Editing a minibinder against RnpM

The target is the RNase P modulator RnpM from Ezakiella.

Target sequence: MTKTKKEVLRTCIVCRKQFLKEDLIRVVRTADSLVVVDNTGKINGRGAYISKNEDVINDKNLRFRIQNALKVKFSDEEFEKLLSDIKEGAMLE

Starting design: MIKKYKLRVKYREKGEIKEMKAILLVDVDKKIAIMIDEKGNVKPEKIDGDATNQTNIGSALMMLLSDIDVASIVLVDEDGKEEVLMN

The two are predicted to dock like this:
């Protein structure tokens, strides 16, 4: 008996390459206008996907790419917290 | 003080890279960015923080361009100096 597993691919907003969804960091803007890393894949809202590659995470335009994708502005403090959470999800630092 | 920039923006639409041009006016004292497109449409956006800081200008610009999937942004100041905000 052959079992098949659906592969779900998403495009990284930085490098524009496709990865398995489970290999990406999902950042979501919730209905309450909070921007958080979604480790569950179940948080409702507009999402953006970022590969776990160090060059991608350290892209100088990462803040702007997330802001454009999610239609949001960050304070410096908000982005610093978000970036810390992204790095934790990618096991960088 | 009002700073004026020309914008060159590349964006993704329906599988293509397209380009738009606009004027960006930054009122440093009032912390307001105003984008004027080639059709004359005017869009204002508040700048959060120091309006001479390119990150703060860029954040406002991401809101002004929130209806398109931005690929790159070049600012050209009044002296003709080009600055790449995003590529």
């Amino acid at each position: 008996m052959t079992k098949t597993k659906k592969e779900v691919l998403r495009t990284c907003i930085v490098c524009r390459k496709q990865f398995l969804k489970e290999d990406l960091i999902r950042v979501v803007r919730t209905a309450d206008s909070l921007v958080v890393v979604d480790n569950t894949g179940k948080i409702n809202g507009r999402g953006a996907y970022i590969s776990k590659n160090e060059d991608v995470i350290n892209d100088k335009n990462l803040r702007f790419r997330i802001q454009n994708a999610l239609k949001v502005k960050f304070s410096d403090e908000e982005f610093e917290k978000l970036l810390s959470d992204i790095k934790e999800g990618a096991m960088l630092e | 003080m009002i700073k004026k920039y020309k914008l060159r923006v590349k964006y993704r639409e329906k599988g293509e890279i397209k380009e738009m041009k606009a004027i960006l006016l930054v009122d440093v004292d009032k912390k307001i960015a105003i984008m004027i497109d080639e059709k004359g449409n005017v869009k204002p956006e508040k700048i959060d923080g120091d309006a001479t800081n390119q990150t703060n200008i860029g954040s406002a610009l991401m809101m002004l361009l929130s209806d398109i999937d931005v690929a790159s942004i070049v600012l050209v100041d009044e002296d003709g100096k080009e600055e790449v905000l995003m590529n």

Nothing here comes from an assay: all structures and all effects on binding are a model's predictions.

Design 1. The edit is Q54N, made on the starting design, which serves as the first baseline. Gln54, in helix 1 of the binder, only grazes target Phe64. In predicted binding, the Q54N variant outperforms the baseline. Asn54 keeps the amide group on a side chain one carbon shorter and grazes Phe64 just as before, so the contacts do not explain the gain. Q54N enters the baseline.

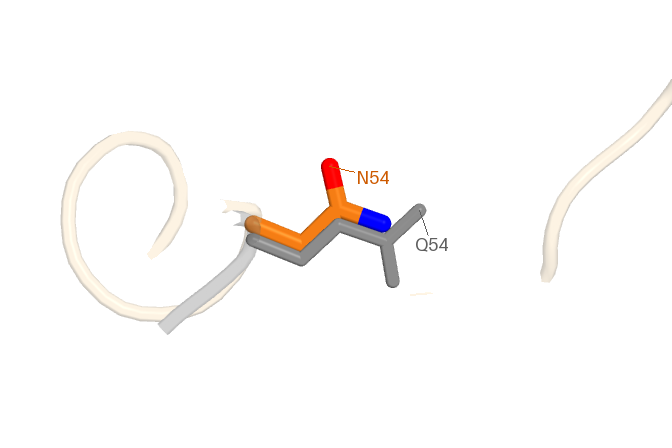
Close-up of Q54N, with the old side chain in gray and the new one in orange; target residues are blue in these views, but none is near enough to appear here. These views use one predicted model apiece and draw its polar contacts as dashes; only those that persist from model to model count as bonds in the text.

Design 2. The edits are E45R/M62A/N87D. Binder Glu45, in strand 4, forms a salt bridge with target Lys73. Met62, in helix 1, rests against target Phe64, Gln67 and Asn68. The binder's C-terminal Asn87 hydrogen-bonds to target Asn61 and has a backbone hydrogen bond with target Arg65. The computed binding outlook is likely strongly negative. Arg45 puts a positive charge beside Lys73, and Asp87 loses the bond to Asn61. Ala62 reaches the same neighbors as methionine and adds a backbone bond to Asn68, but binder Ile68 and Val70 lose theirs to that residue. Binder Val70 and Ile73 now touch Phe64. Charge repulsion and a smaller side chain at 62 could both contribute, though their effects cannot be separated. The baseline stays.

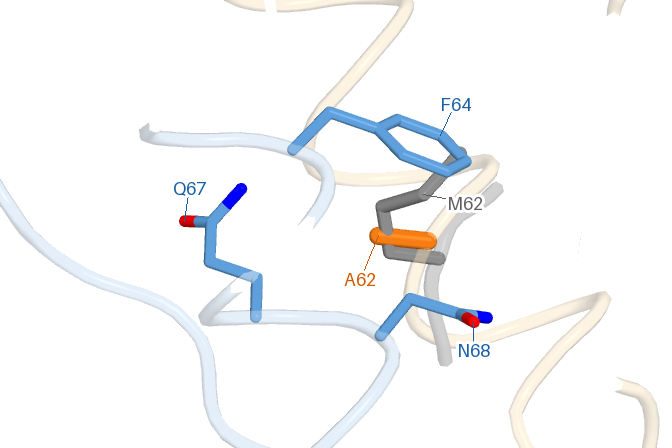
Close-up of M62A with target Phe64, Gln67 and Asn68.

Design 3. The edits are E45M/M63F/D69T. Binder Glu45 pairs with target Lys73, Met63 in helix 1 lies along the target loop of Lys71, Val72 and Lys73, and the binder's loop residue Asp69 forms a salt bridge with target Arg16. The resulting variant is predicted to be a far looser binder than the baseline. The model cannot place it reliably, so its contacts are unknown. It gives up acidic partners for basic target residues and trades a flexible methionine for a rigid ring, and any of these changes might be responsible. The edits are dropped.

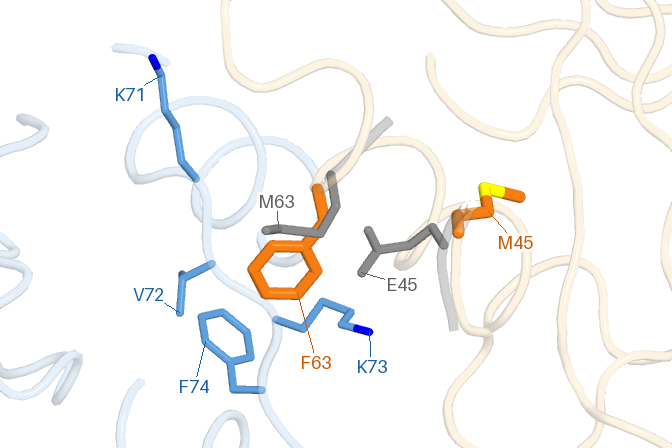
Close-up of M63F and E45M, overlaid on the baseline pose, with target Lys71, Val72, Lys73 and Phe74.

Design 4. The edit is R12Y. Binder Arg12, in strand 1, leans on target Arg16 and holds its positive charge close to both that residue and target Arg65. Relative to the baseline, R12Y is predicted to favor complex formation. Tyr12 still lies against Arg16, now without the like charges. Relief of repulsion is the likely reason, and an aromatic ring also makes a good surface for an arginine side chain. R12Y is carried forward.

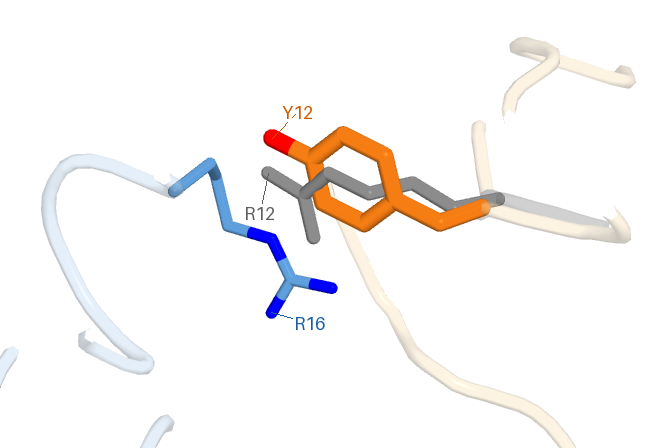
Close-up of R12Y with target Arg16.

Design 5. The edit is K46E. Binder Lys46, in strand 4, makes a backbone hydrogen bond with target Lys73. The substitution is about neutral with respect to predicted affinity. Glu46 makes the same bond. Reversing the charge has little effect, probably because the contact depends on the main chain. Lys46 stays in the baseline.

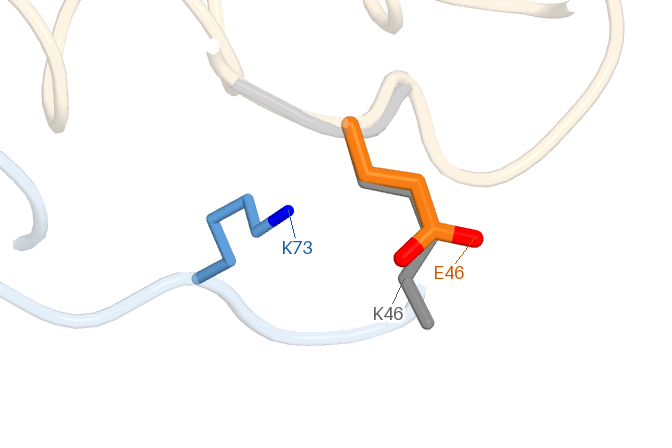
Close-up of K46E with target Lys73.

Design 6. The edits are M20K/K46R/S59N. Binder Met20, in strand 2, has no consistent contact with the target, and Lys46 has its backbone bond with target Lys73. Ser59, in helix 1, hydrogen-bonds to target Gln67 and touches Lys73. Predicted affinity for the target: improved. Lys20 is also out of steady contact, Arg46 keeps the backbone bond, and Asn59 keeps both of serine's interactions, while binder Leu85 comes away from target Phe64. The amide of Asn59 may suit Gln67 better than a hydroxyl does, but the contacts show no clear cause and no single edit can take the credit. All three join the baseline.

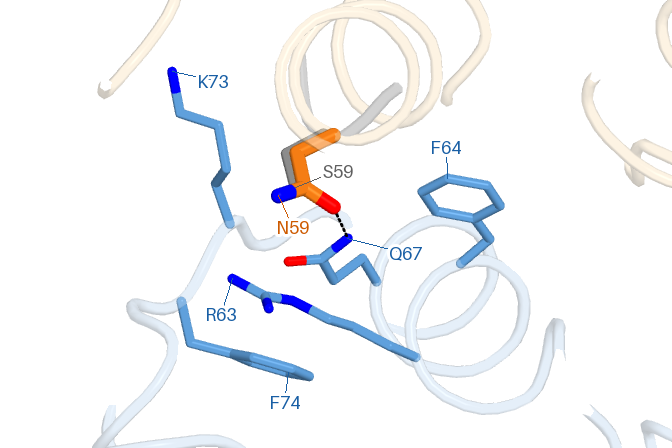
Close-up of S59N with target Arg63, Phe64, Gln67, Lys73 and Phe74.

Design 7. The edit is G58L. Binder Gly58, in helix 1, only brushes target Phe64. In modelled binding, the G58L variant underperforms the baseline. Leu58 does pack against Phe64, and binder Glu45 gains packing with target Lys73. Added hydrophobic contact is not enough here, perhaps because the leucine crowds a spot where glycine lets the helix sit close. Gly58 is retained.

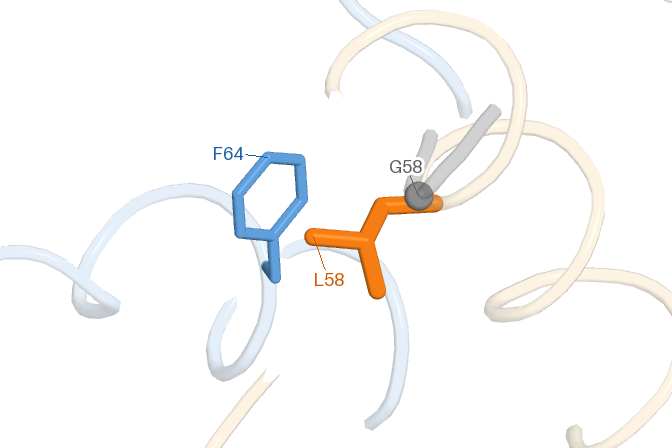
Close-up of G58L with target Phe64.

Design 8. The edit is T55W. Binder Thr55, about one helical turn before Gly58, makes only glancing contact with target Phe64. The predicted binding outlook is likely very negative. Trp55 settles against Phe64, an aromatic pairing that looks attractive in isolation. Together with design 7, this suggests that this stretch of helix has little room for extra bulk facing the target. The baseline keeps Thr55.

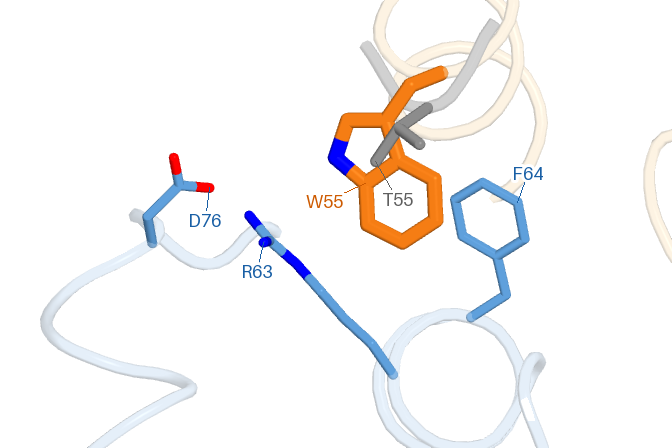
Close-up of T55W with target Arg63, Phe64 and Asp76.

Design 9. The edits are Y12W/M62N/L65F. Binder Tyr12 lies against target Arg16, Met62 covers target Phe64, Gln67 and Asn68, and Leu65 in helix 1 has a backbone hydrogen bond with Asn68. This variant is expected to bind much more loosely than the baseline. No dependable pose emerges. A short, polar asparagine at 62 would be a poor cover for Phe64, but the larger rings at 12 and 65 could also interfere. None of the edits is kept.

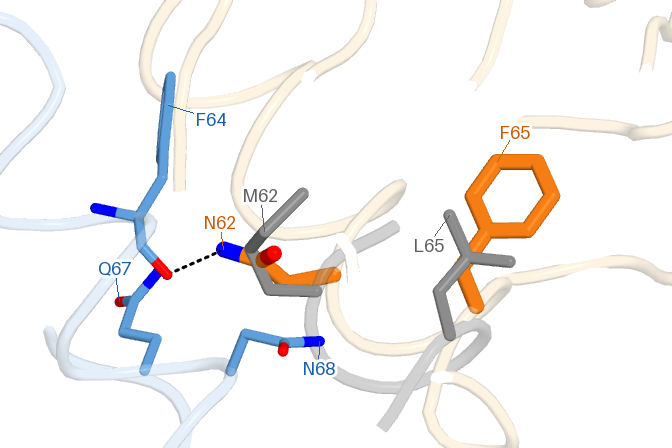
Close-up of M62N and L65F with target Phe64, Gln67 and Asn68.

Design 10. The edit is N59W. Binder Asn59 hydrogen-bonds to target Gln67 and touches target Lys73. Relative to the baseline, N59W seems in the model to strongly disfavor complex formation. The binder's placement becomes uncertain. Serine and asparagine both reach Gln67 with small polar groups, and tryptophan is probably too large for the same space. Asn59 remains.

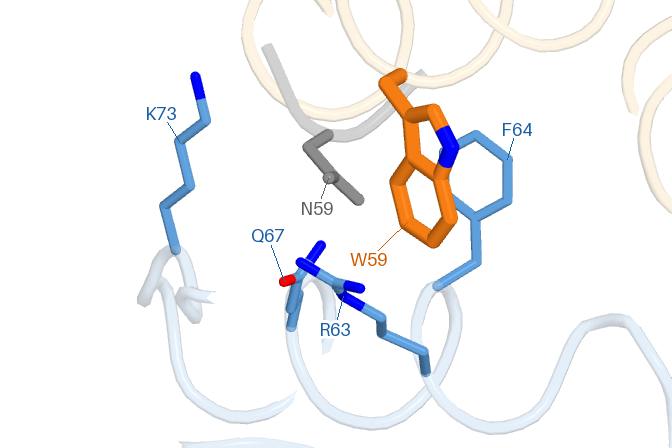
Close-up of N59W with target Arg63, Phe64, Gln67 and Lys73.

Design 11. The edits are E45I/M62E/V70L. Binder Glu45 bridges to target Lys73, and Met62 sits on target Phe64, Gln67 and Asn68. Val70, in a binder loop, touches Asn68 and has a backbone hydrogen bond with it. These substitutions sharply reduce predicted affinity. The binder adopts a different pose, in which Ile45 and Glu62 have no stable target contact and Leu70 just grazes the target's Arg46. Losing the salt bridge and putting a charge against Phe64 are plausible causes, though neither is tested alone here. The baseline is unchanged.

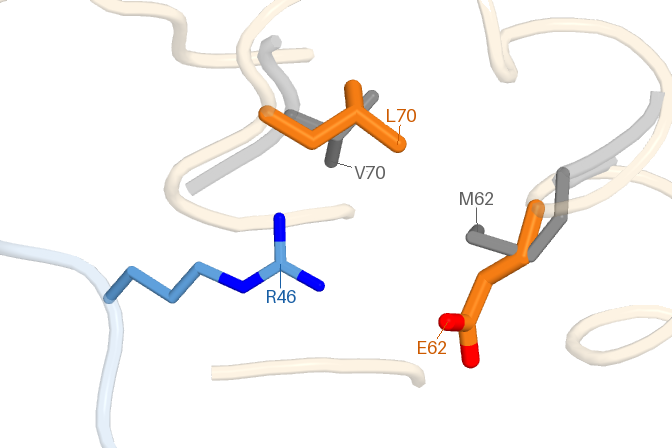
Close-up of M62E and V70L with target Arg46, the baseline binder overlaid on the variant's pose.

Design 12. The edit is E45P. Binder Glu45 is the strand 4 residue that forms a salt bridge with target Lys73. Predicted affinity for the target: greatly worsened. The model finds no convincing arrangement for the complex. Like arginine, methionine and isoleucine before it, proline removes the negative charge. It also lacks a backbone NH and may distort the strand next to the main-chain bond at binder position 46, so the loss need not reflect charge alone. Glu45 stays.

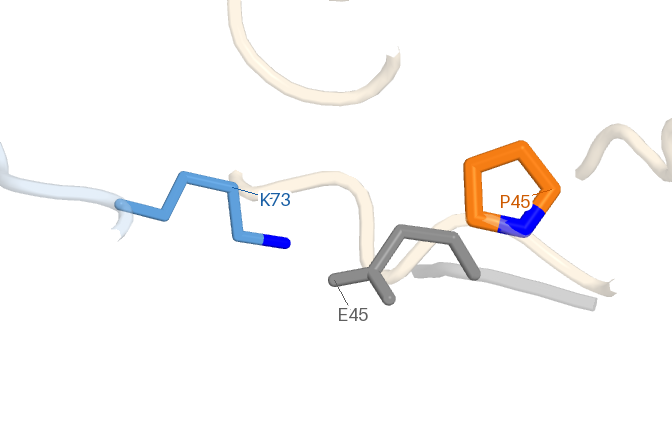
Close-up of E45P, overlaid on the baseline pose, with target Lys73.

Design 13. The edits are K20A/M63P/S66D. Binder Lys20 has no steady target contact, Met63 spans target Lys71, Val72 and Lys73, and the binder's loop residue Ser66 touches Lys71. In predicted binding, this variant falls far short of the baseline. Ala20 remains out of contact, and Pro63 reaches only Lys73. Asp66 still touches Lys71 and adds a backbone hydrogen bond with it. Binder Glu45 gains packing on Lys73, while Asn59 loses it. Proline is a reasonable suspect, since it covers less of the target loop and tends to disrupt helices, but it is not isolated. The edits are set aside.

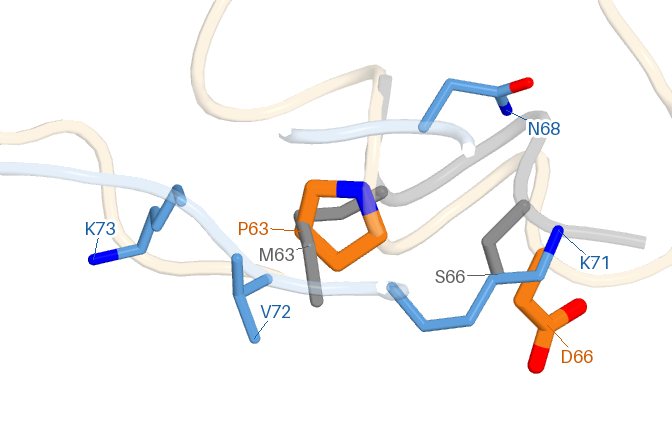
Close-up of M63P and S66D with target Asn68, Lys71, Val72 and Lys73.

Design 14. The edit is Y12F. Binder Tyr12 rests on target Arg16. The computed binding outlook is likely neutral. Phe12 rests there too, so the hydroxyl appears dispensable. This fits the idea that design 4 gains by replacing a positive charge with an uncharged ring. The baseline keeps Tyr12.

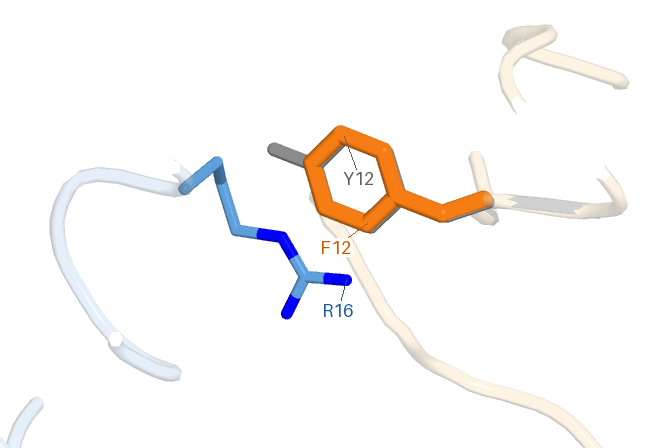
Close-up of Y12F with target Arg16.

Design 15. The edit is R46D. Binder Arg46 holds the backbone hydrogen bond with target Lys73. The resulting variant is predicted to bind about as tightly as the baseline. Asp46 preserves the bond, although binder Asn59 no longer touches Lys73. Lysine, glutamate, arginine and aspartate all support this main-chain contact, which suggests that side-chain charge matters little here. Arg46 is retained.

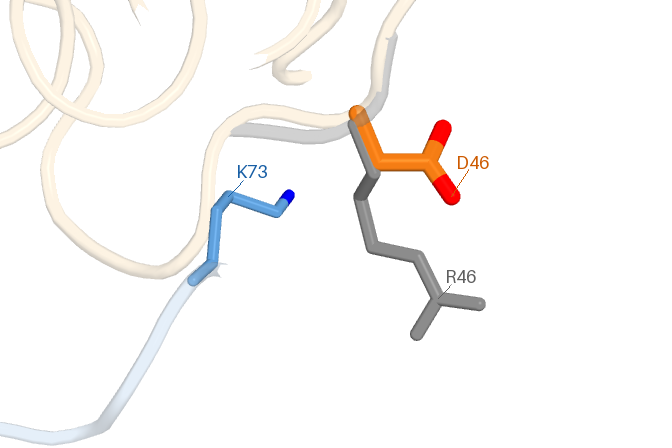
Close-up of R46D with target Lys73.

Design 16. The edits are N59H/I68V/M86L. Binder Asn59 bonds to target Gln67 and touches target Lys73. Ile68, in a binder loop, has a backbone hydrogen bond with target Asn68, and Met86, in strand 6, lies against target Asn61, Phe64 and Arg65. Relative to the baseline, these edits are predicted to disfavor complex formation heavily. His59 keeps the Gln67 bond but packs against target Arg63 and Phe64 instead of Lys73. Val68 and Leu86 retain their predecessors' contacts, and binder Val70 and Ala71 gain backbone bonds with Arg65. The contacts do not readily explain so large a loss, although a ring at 59 may crowd the site, as suspected for tryptophan. The baseline stands.

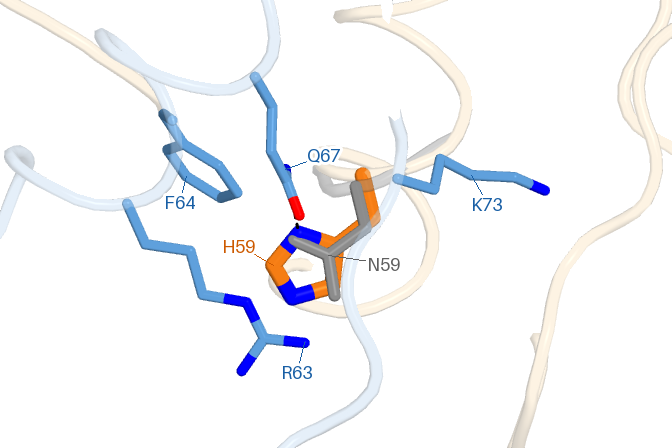
Close-up of N59H with target Arg63, Phe64, Gln67 and Lys73.

Design 17. The edit is D48W. Asp48, in a binder loop, forms a salt bridge with target Lys73. The substitution is roughly neutral with respect to computed affinity. Trp48 gives up the bridge and spreads over target Lys73, Phe74 and Ser75. The new packing may offset the lost charge pair, or this bridge may matter little while binder Glu45 is present. Asp48 stays.

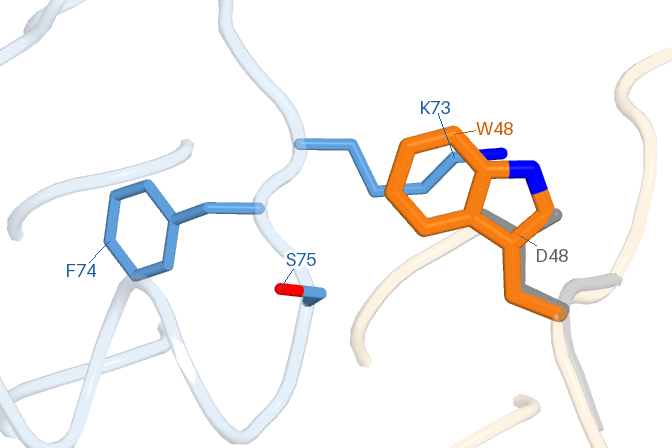
Close-up of D48W with target Lys73, Phe74 and Ser75.

The best design overall is design 6, which carries R12Y/M20K/K46R/Q54N/S59N relative to the start. It is predicted to bind far better than the starting design, and its interface is modelled with confidence.

Final design: MIKKYKLRVKYYEKGEIKEKKAILLVDVDKKIAIMIDEKGNVKPERIDGDATNNTNIGNALMMLLSDIDVASIVLVDEDGKEEVLMN

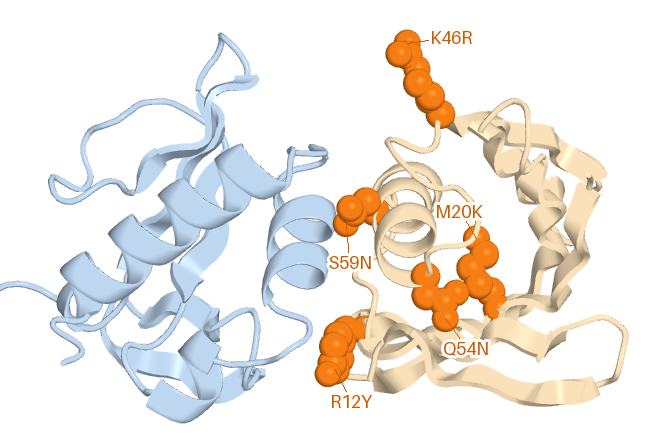
The whole final complex, with the target in pale blue, the binder in pale orange and the side chains that differ from the start as orange spheres.

The predictions favor a binder that covers target Phe64, Gln67 and Asn68 and the neighboring Lys71 to Lys73 loop. Binder Met62 and Met63 supply flexible, nonpolar side chains for this surface, with Ser66 touching target Lys71 and Met86 lying on target Asn61, Phe64 and Arg65. Every variant that replaces one of these binder residues fares much worse, though always with other edits present. Backbone hydrogen bonds tie binder Leu65, Ile68 and Val70 to target Asn68, and binder position 46, which accepts either charge, to target Lys73.

Around the target's basic residues, the predictions favor acidic or uncharged partners: binder Glu45 for Lys73, and binder Asp69 plus tyrosine or phenylalanine at 12 for Arg16. Binder position 48 accepts either aspartate or tryptophan. Position 59 suits a small polar side chain that can bond to target Gln67, and asparagine is preferred to glutamine at 54 for reasons the contacts leave open. The binder features to avoid are arginine at 12, proline at 45 and probably any loss of the acid there, and bulky side chains at 55, 58 and 59, even where they add contact with target Phe64.